Interviewer: The target is a DUF3775 domain-containing protein from Alphaproteobacteria: MPTINTDKVCFVVVKARELESEDEGIDADASNATDDGFVSVLTEDAFPTIRDEVSSFIEAMDVDEQIELVALMWVGRGDFAASEWGEALAQARARHEGATSTYLLGVPLLASFLEGGLAEFGESCELYAADRQ

The starting minibinder is: SPYKLTKENPPLSLAFDVKTKEYISLNRGYFVSEKELLEEFGKSEYLKKVKAAILWIKDGEDVDFLLSDEIEAVLHYKGNFIYIFVFYRN

Here is the predicted structure of the unmutated complex.
């Protein structure tokens, strides 16, 4: 059973999904308002990005939390069944290289895989759906 | 209205710009005043503890500490920013 705080996993889910939407939504806006791309180049060094925010959050997790986050993604991706949790943890620990944020943020559909992994253990991020104001 | 630290909200997410000494709400995507931060934290002692951690955290370090029995703060100093995450513990 995962021991990581579900709220921490859900923060990563929400931010990863925002990052994915930003990439896709910016395509539509950038094509119609190319100035946004130009403005982004001018301001990106002076303002933190969603990528840096979620990367920093992952990097600030302790090693055991980072290992569980990777194992959750693998379960959600179907590399391991939920009943194979111990094996997923062992593999995540064996491959731990201290760059978990870089690895995870390079995974396509990270948010969906993490949600799927949580769901295999009866957890969800529904409480975070209220972040719309 | 300010992003409030509650059990129902996602973690409070901030960045402190180490050059300008300004705070940025990453929940809302714009600069915030200390008055707004006090409203977001709900208690001045929480903000005081975070400011104390900012003073002695070193580049590349992580700091993790309790603001209360139920509330955890995590700081990560990366590049030009100290990232600040505040959330309720399980």
């Amino acid at each position: 059973m995962p021991t990581i705080n579900t709220d921490k996993v859900c923060f990563v889910v929400v931010k990863a999904r925002e990052l994915e939407s930003e990439d896709e939504g910016i395509d539509a806006d950038a094509s119609n308002a190319t100035d946004d791309g130009f403005v982004s180049v001018l301001t990106e060094d002076a303002f933190p990005t969603i990528r840096d925010e979620v990367s920093s959050f992952i990097e600030a997790m302790d090693v055991d939390e980072q290992i569980e986050l990777v194992a959750l993604m693998w379960v959600g991706r179907g590399d391991f069944a939920a009943s194979e949790w111990g094996e997923a943890l062992a593999q995540a620990r064996a491959r731990h290289e201290g760059a978990t944020s870089t690895y995870l943020l390079g995974v396509p559909l990270l948010a969906s895989f993490l949600e799927g992994g949580l769901a295999e253990f009866g957890e969800s991020c529904e409480l975070y759906a209220a972040d719309r104001q | 209205s300010p992003y409030k630290l509650t059990k129902e909200n996602p973690p409070l997410s901030l960045a402190f710009d180490v050059k300008t000494k300004e705070y940025i709400s990453l929940n809302r995507g714009y600069f915030v005043s200390e008055k707004e931060l006090l409203e977001e934290f709900g208690k001045s002692e929480y903000l005081k503890k975070v400011k104390a951690a900012i003073l002695w955290i070193k580049d590349g370090e992580d700091v993790d500490f309790l603001l209360s029995d139920e509330i955890e703060a995590v700081l990560h100093y990366k590049g030009n920013f100290i990232y600040i995450f505040v959330f309720y513990r399980n």

All structures and outcomes here are computer predictions, not measurements.

The first change is Tyr30→Arg, at a binder strand 3 residue that grazes target Phe47. Is predicted binding stronger, weaker or unchanged?

Designer: Stronger, so this becomes the baseline. Arginine also just grazes Phe47, while binder His76 loses packing and Lys78 a salt bridge with target Glu59. The contacts don't explain the gain.

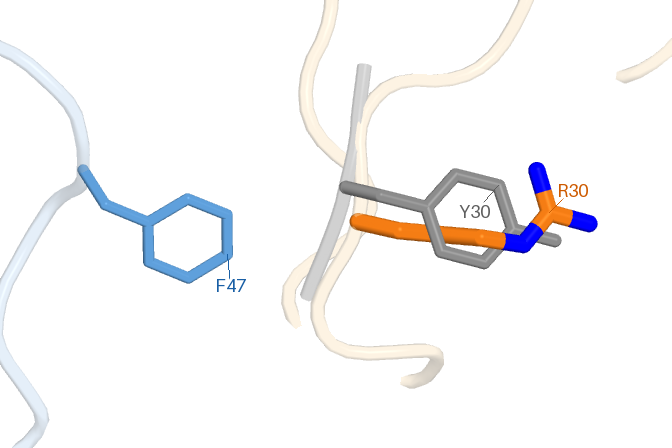
Tyr30→Arg beside target Phe47, with the old side chain gray, the new one orange and target residues blue. The close-ups each come from a single predicted structure, whose polar contacts are dashed; a bond that most other predictions lack is treated as absent in the text.

Interviewer: Binder loop residue Leu26 rests against target Pro48 and Glu53. Is Leu26→Arg a predicted downgrade?

Designer: Yes, a large one. Arginine keeps both contacts and forms a salt bridge with Glu53, but comes close to target Lys15. Repulsion between the positive charges may outweigh the bridge.

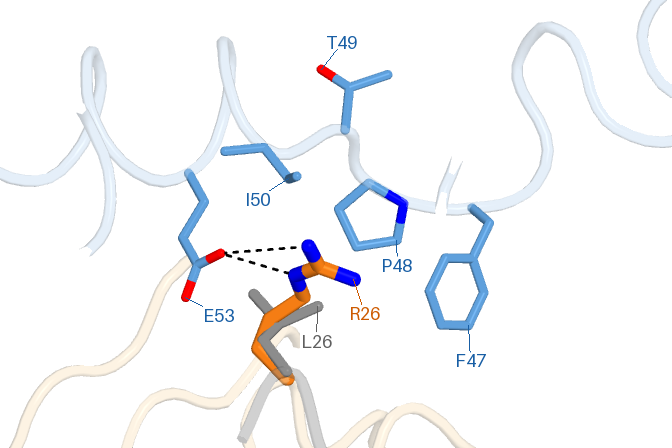
Leu26→Arg with target Phe47, Pro48 and Glu53.

Interviewer: Binder Trp56, in helix 2, has no steady target contact, and Asp62, in strand 4, touches target Ala60. Is Trp56→Lys/Asp62→Ser predicted to improve on the baseline?

Designer: Yes, and both changes carry forward. Lys56 makes no steady contact either, and Ser62 still touches Ala60. Shedding negative charge may suit this acidic target, but neither change can be credited alone.

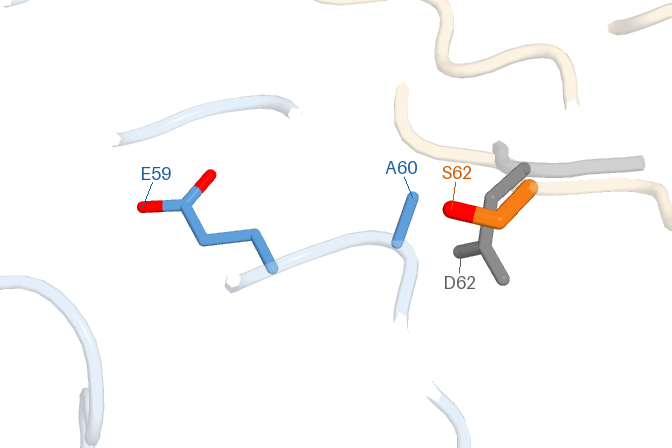
Asp62→Ser with target Glu59 and Ala60.

Interviewer: Binder Asp17, in strand 1, brushes target Ala46, and Leu26 meets target Pro48 and Glu53. How does Asp17→Asn/Leu26→Ile fare?

Designer: It is predicted to fare worse. Asn17 skims target Asp45 and Ala46, and Ile26 keeps leucine's partners. Isoleucine's branching near the backbone might fit less well, though either change could be responsible.

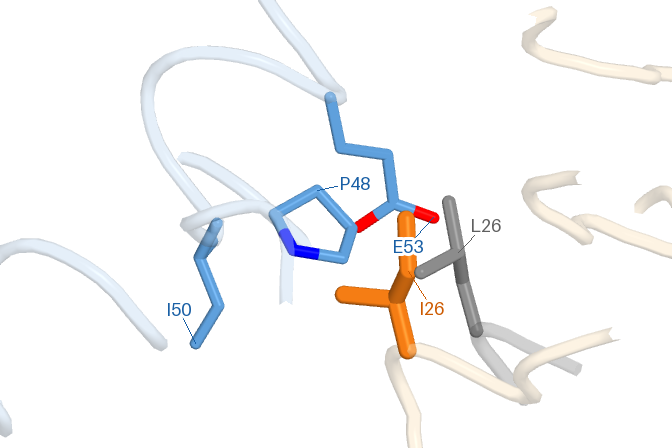
Leu26→Ile with target Pro48, Ile50 and Glu53.

Interviewer: In binder strand 6, Phe85 lies against target Phe11, Ser56 and Phe57, and Phe87 against target Lys8 and Phe57. Is Phe85→Tyr/Phe87→Trp expected to strengthen binding, weaken it or leave it alone?

Designer: Weaken it. Tyr85 keeps its packing and adds hydrogen bonds to target Ser56 and the backbone of Glu53 and Phe57, while Trp87 loses Phe57. That loss, or the cost of burying a hydroxyl, may outweigh the new bonds.

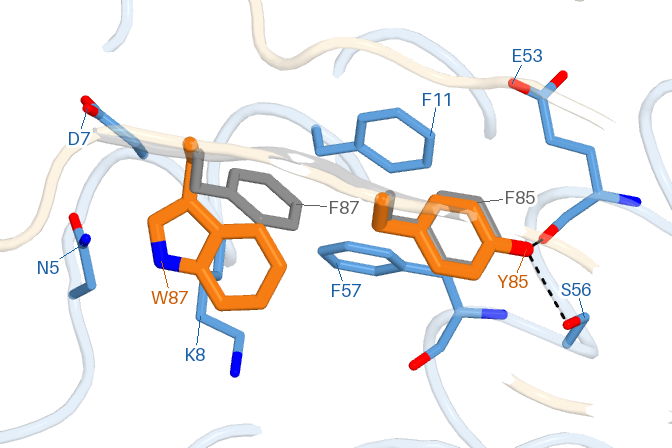
Phe85→Tyr/Phe87→Trp with target Lys8, Phe11, Glu53, Ser56 and Phe57.

Interviewer: Binder loop residue Pro11 touches target Phe11 and Tyr128, and Glu72, in strand 5, forms a salt bridge with target Lys8. Should Pro11→Tyr/Glu72→Asp count as a downgrade?

Designer: No, it is a predicted lateral move, and the baseline stays. Tyr11 keeps proline's partners, while Asp72, probably too short, loses the bridge. That charge pair appears dispensable in this design.

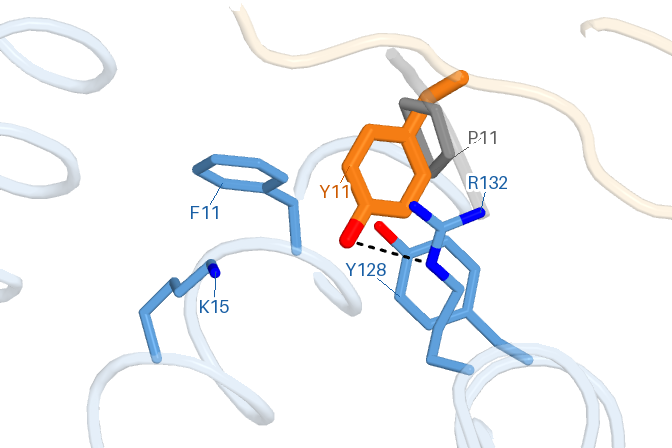
Pro11→Tyr with target Phe11, Lys15, Tyr128 and Arg132.

Interviewer: Binder Leu26 sits on target Pro48 and Glu53, with Arg30 at the edge of target Phe47. Is Leu26→Tyr/Arg30→Gln a predicted improvement?

Designer: No, roughly equal. Tyr26 keeps the packing and hydrogen-bonds to the target backbone at Pro48 and Thr49, but binder Pro11 and Phe81 lose some packing. The gains and losses may cancel.

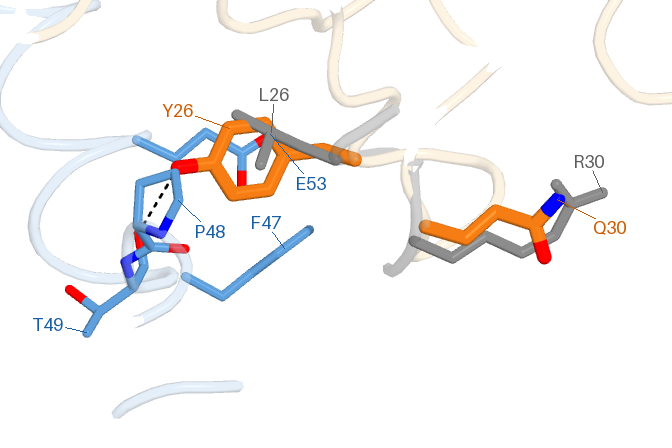
Leu26→Tyr/Arg30→Gln with target Phe47, Pro48, Thr49 and Glu53.

Interviewer: How does Phe85→Met fare, replacing the binder ring that meets target Phe11, Ser56 and Phe57?

Designer: Far worse, by prediction. Methionine reaches both target phenylalanines but loses Ser56. It is hydrophobic too, so the site seems to need the broad, rigid face of a ring.

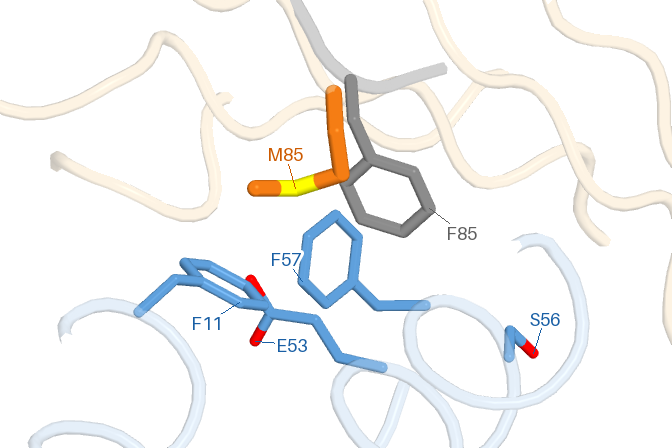
Phe85→Met with target Phe11, Glu53, Ser56 and Phe57.

Interviewer: Binder Lys78, in strand 5, forms a salt bridge with target Glu59 in the baseline, and Phe87 touches target Lys8 and Phe57. Where does Lys78→Ala/Phe87→Trp fall: stronger, weaker or unchanged?

Designer: Predicted binding is weaker. Ala78 gives up the bridge and only brushes target Ser56, and Trp87 again loses Phe57. Either loss could matter.

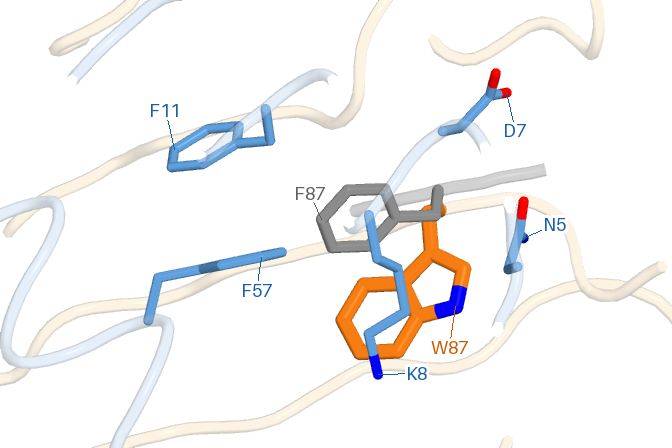
Phe87→Trp with target Lys8, Phe11 and Phe57.

Interviewer: Take Pro11→Tyr alone, where the binder's proline meets target Phe11 and Tyr128. Is that a predicted downgrade?

Designer: No, essentially a sideways step. Tyrosine keeps both partners, hydrogen-bonds to Tyr128, and adds packing and a backbone hydrogen bond with target Arg132. Such bonds may merely replace ones made with water.

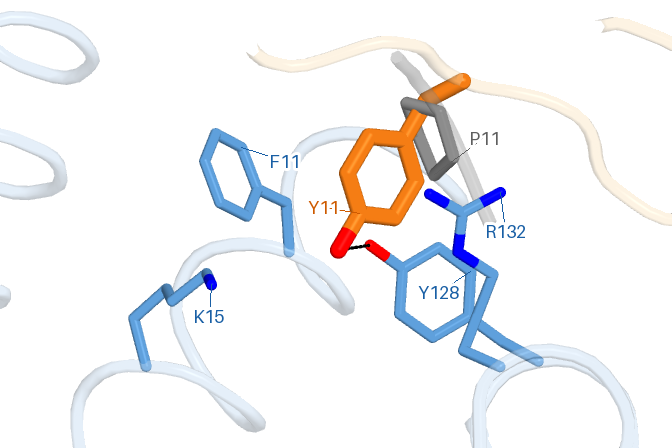
Pro11→Tyr with target Phe11, Tyr128 and Arg132.

Interviewer: Binder Ile24, in strand 2, rests on target Phe47 and Pro48. Is Ile24→Trp expected to be an improvement?

Designer: No, a large step backward. Tryptophan touches the same residues, so the contacts give no clear reason. Its bulky rings may fit this spot poorly.

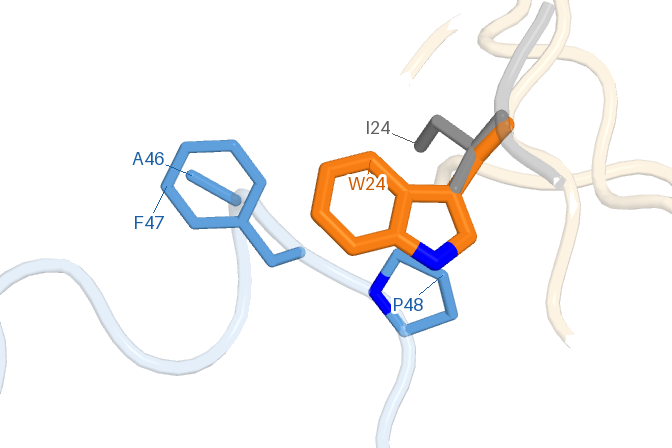
Ile24→Trp with target Ala46, Phe47 and Pro48.

Interviewer: Binder Lys78 pairs with target Glu59, and Phe87 lies against target Lys8 and Phe57. How does Lys78→Tyr/Phe87→Ile compare with the baseline?

Designer: It fares worse in the prediction. Tyr78 trades the salt bridge for packing against target Asp52, and Ile87 touches target Asp7 and Lys8 but misses Phe57. Each design replacing Phe87 loses that contact and falls behind, which suggests it matters, though none isolates the change.

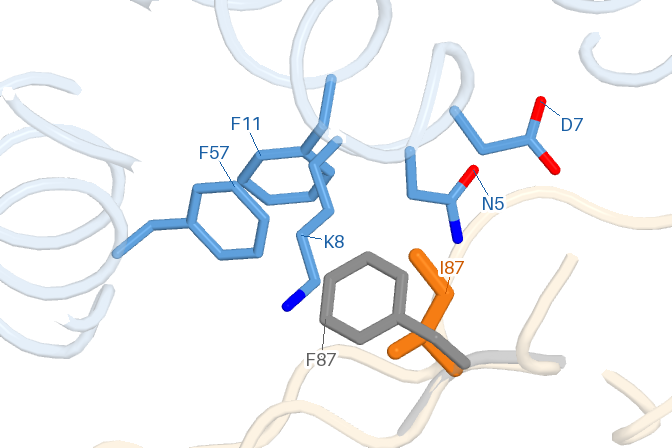
Phe87→Ile with target Asp7, Lys8 and Phe57.

Interviewer: Binder Asp64, in strand 4, has no steady target contact, and Val74, in strand 5, scarcely reaches target Ala60. Is Asp64→Asn/Val74→Met a stronger binder, a weaker one or no different?

Designer: It is predicted to be stronger, and becomes the baseline. Met74 nestles against target Lys8, Phe57, Ala60 and Met61, and Asn64 hydrogen-bonds to the backbone of Ala60. Binder Ser62 now bonds to the backbone of target Glu59, and Lys78 pairs with target Asp52, though some packing is lost elsewhere. Methionine plausibly fills hydrophobic space beyond valine's reach, and asparagine removes another negative charge, but their effects can't be separated.

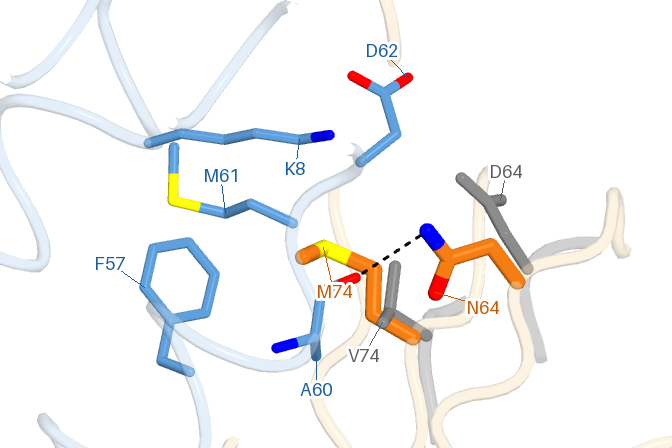
Asp64→Asn/Val74→Met with target Lys8, Phe57, Ala60 and Met61.

Interviewer: In the binder's loops, Pro2 has no lasting target contact and Arg89 grazes target Asn5. Is Pro2→Ile/Arg89→His a downgrade?

Designer: Yes, a predicted downgrade. Neither new residue holds a steady target contact, so the interface offers little explanation.

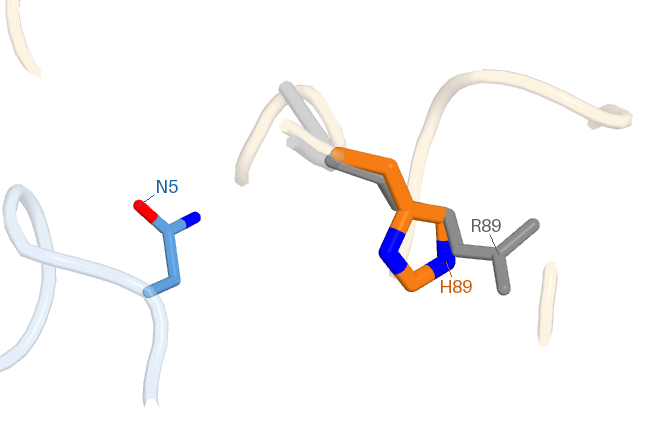
Arg89→His with target Asn5.

Interviewer: Binder loop residue Pro10 leans on target Asp131 and Arg132. Is Pro10→Asp predicted to do better?

Designer: No, about the same. Aspartate makes a salt bridge and a backbone hydrogen bond with Arg132, but sits near target Asp7. That repulsion, with packing lost at binder Pro11 and Ser13, may offset the gain.

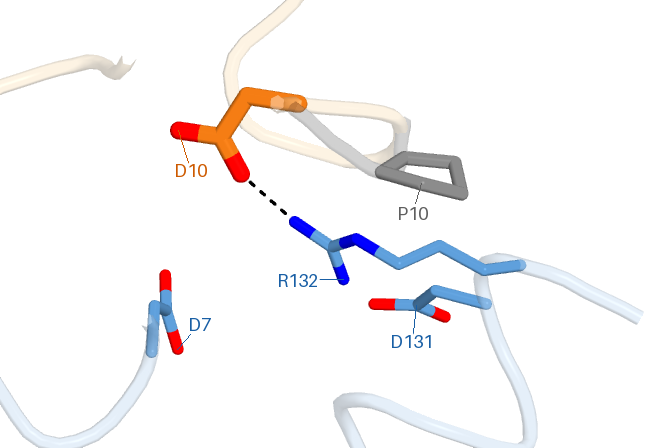
Pro10→Asp with target Asp7, Asp131 and Arg132.

Interviewer: Binder Phe85 now touches target Phe11, Glu53, Ser56 and Phe57. How does Phe85→Lys fare?

Designer: It is predicted to fare far worse. The binder can't be placed reliably on the target, so its contacts are unknown. Replacing a ring with a charge in this aromatic patch is probably costly.

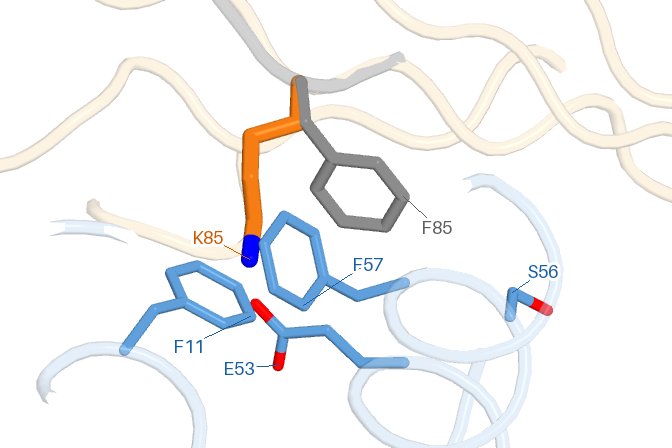
Phe85→Lys, laid onto the baseline's pose, with target Phe11, Glu53, Ser56 and Phe57.

Interviewer: Binder Leu26 contacts target Pro48 and Glu53, and Arg30 skims target Phe47. Does Leu26→Met/Arg30→Lys make predicted binding stronger, weaker or no different?

Designer: About the same, so neither change is kept. Both new residues retain the old contacts, as might be expected when hydrophobicity and charge are preserved.

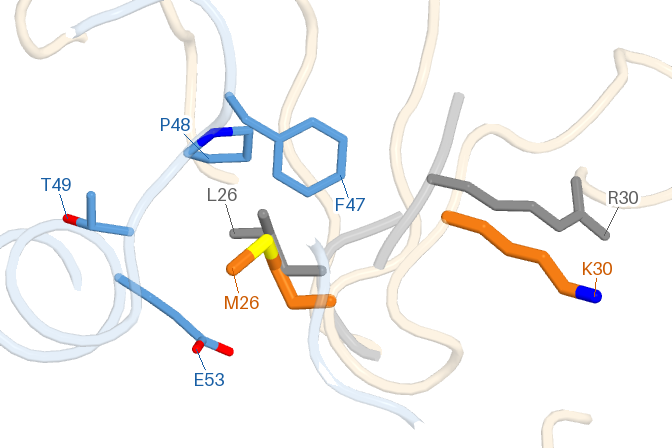
Leu26→Met/Arg30→Lys with target Phe47, Pro48 and Glu53.

Interviewer: Which design is best overall?

Designer: The one carrying Tyr30→Arg/Trp56→Lys/Asp62→Ser/Asp64→Asn/Val74→Met, predicted to bind far better than the start: SPYKLTKENPPLSLAFDVKTKEYISLNRGRFVSEKELLEEFGKSEYLKKVKAAILKIKDGESVNFLLSDEIEAMLHYKGNFIYIFVFYRN

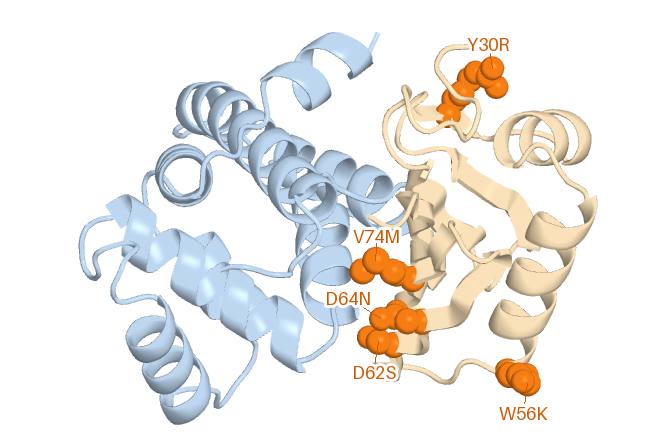
The whole final complex, with the target pale blue, the binder pale orange and side chains that differ from the start as orange spheres.

Interviewer: What does this target want from a binder?

Designer: The predictions favor a hydrophobic center over target Phe11 and Phe57. Phenylalanine at binder position 85 has the clearest support, while the case for Phe87 and Met74 rests on paired changes. Binder Phe81 and Tyr83 extend that surface toward target Pro48, though neither is varied. Nearby, the predictions favor isoleucine at binder position 24 and an uncharged residue at 26: leucine, with methionine or tyrosine tolerated in paired changes.

Around the center, they favor a binder with neutral polar Ser62 and Asn64 in place of aspartates, probably Lys78 facing the target's acidic residues, and arginine over tyrosine at 30. Extra polar bonds from binder positions 10 and 11 bring no predicted gain. The changes they most clearly disfavor are losing the ring at 85, tryptophan at 24, and arginine at 26, close to target Lys15.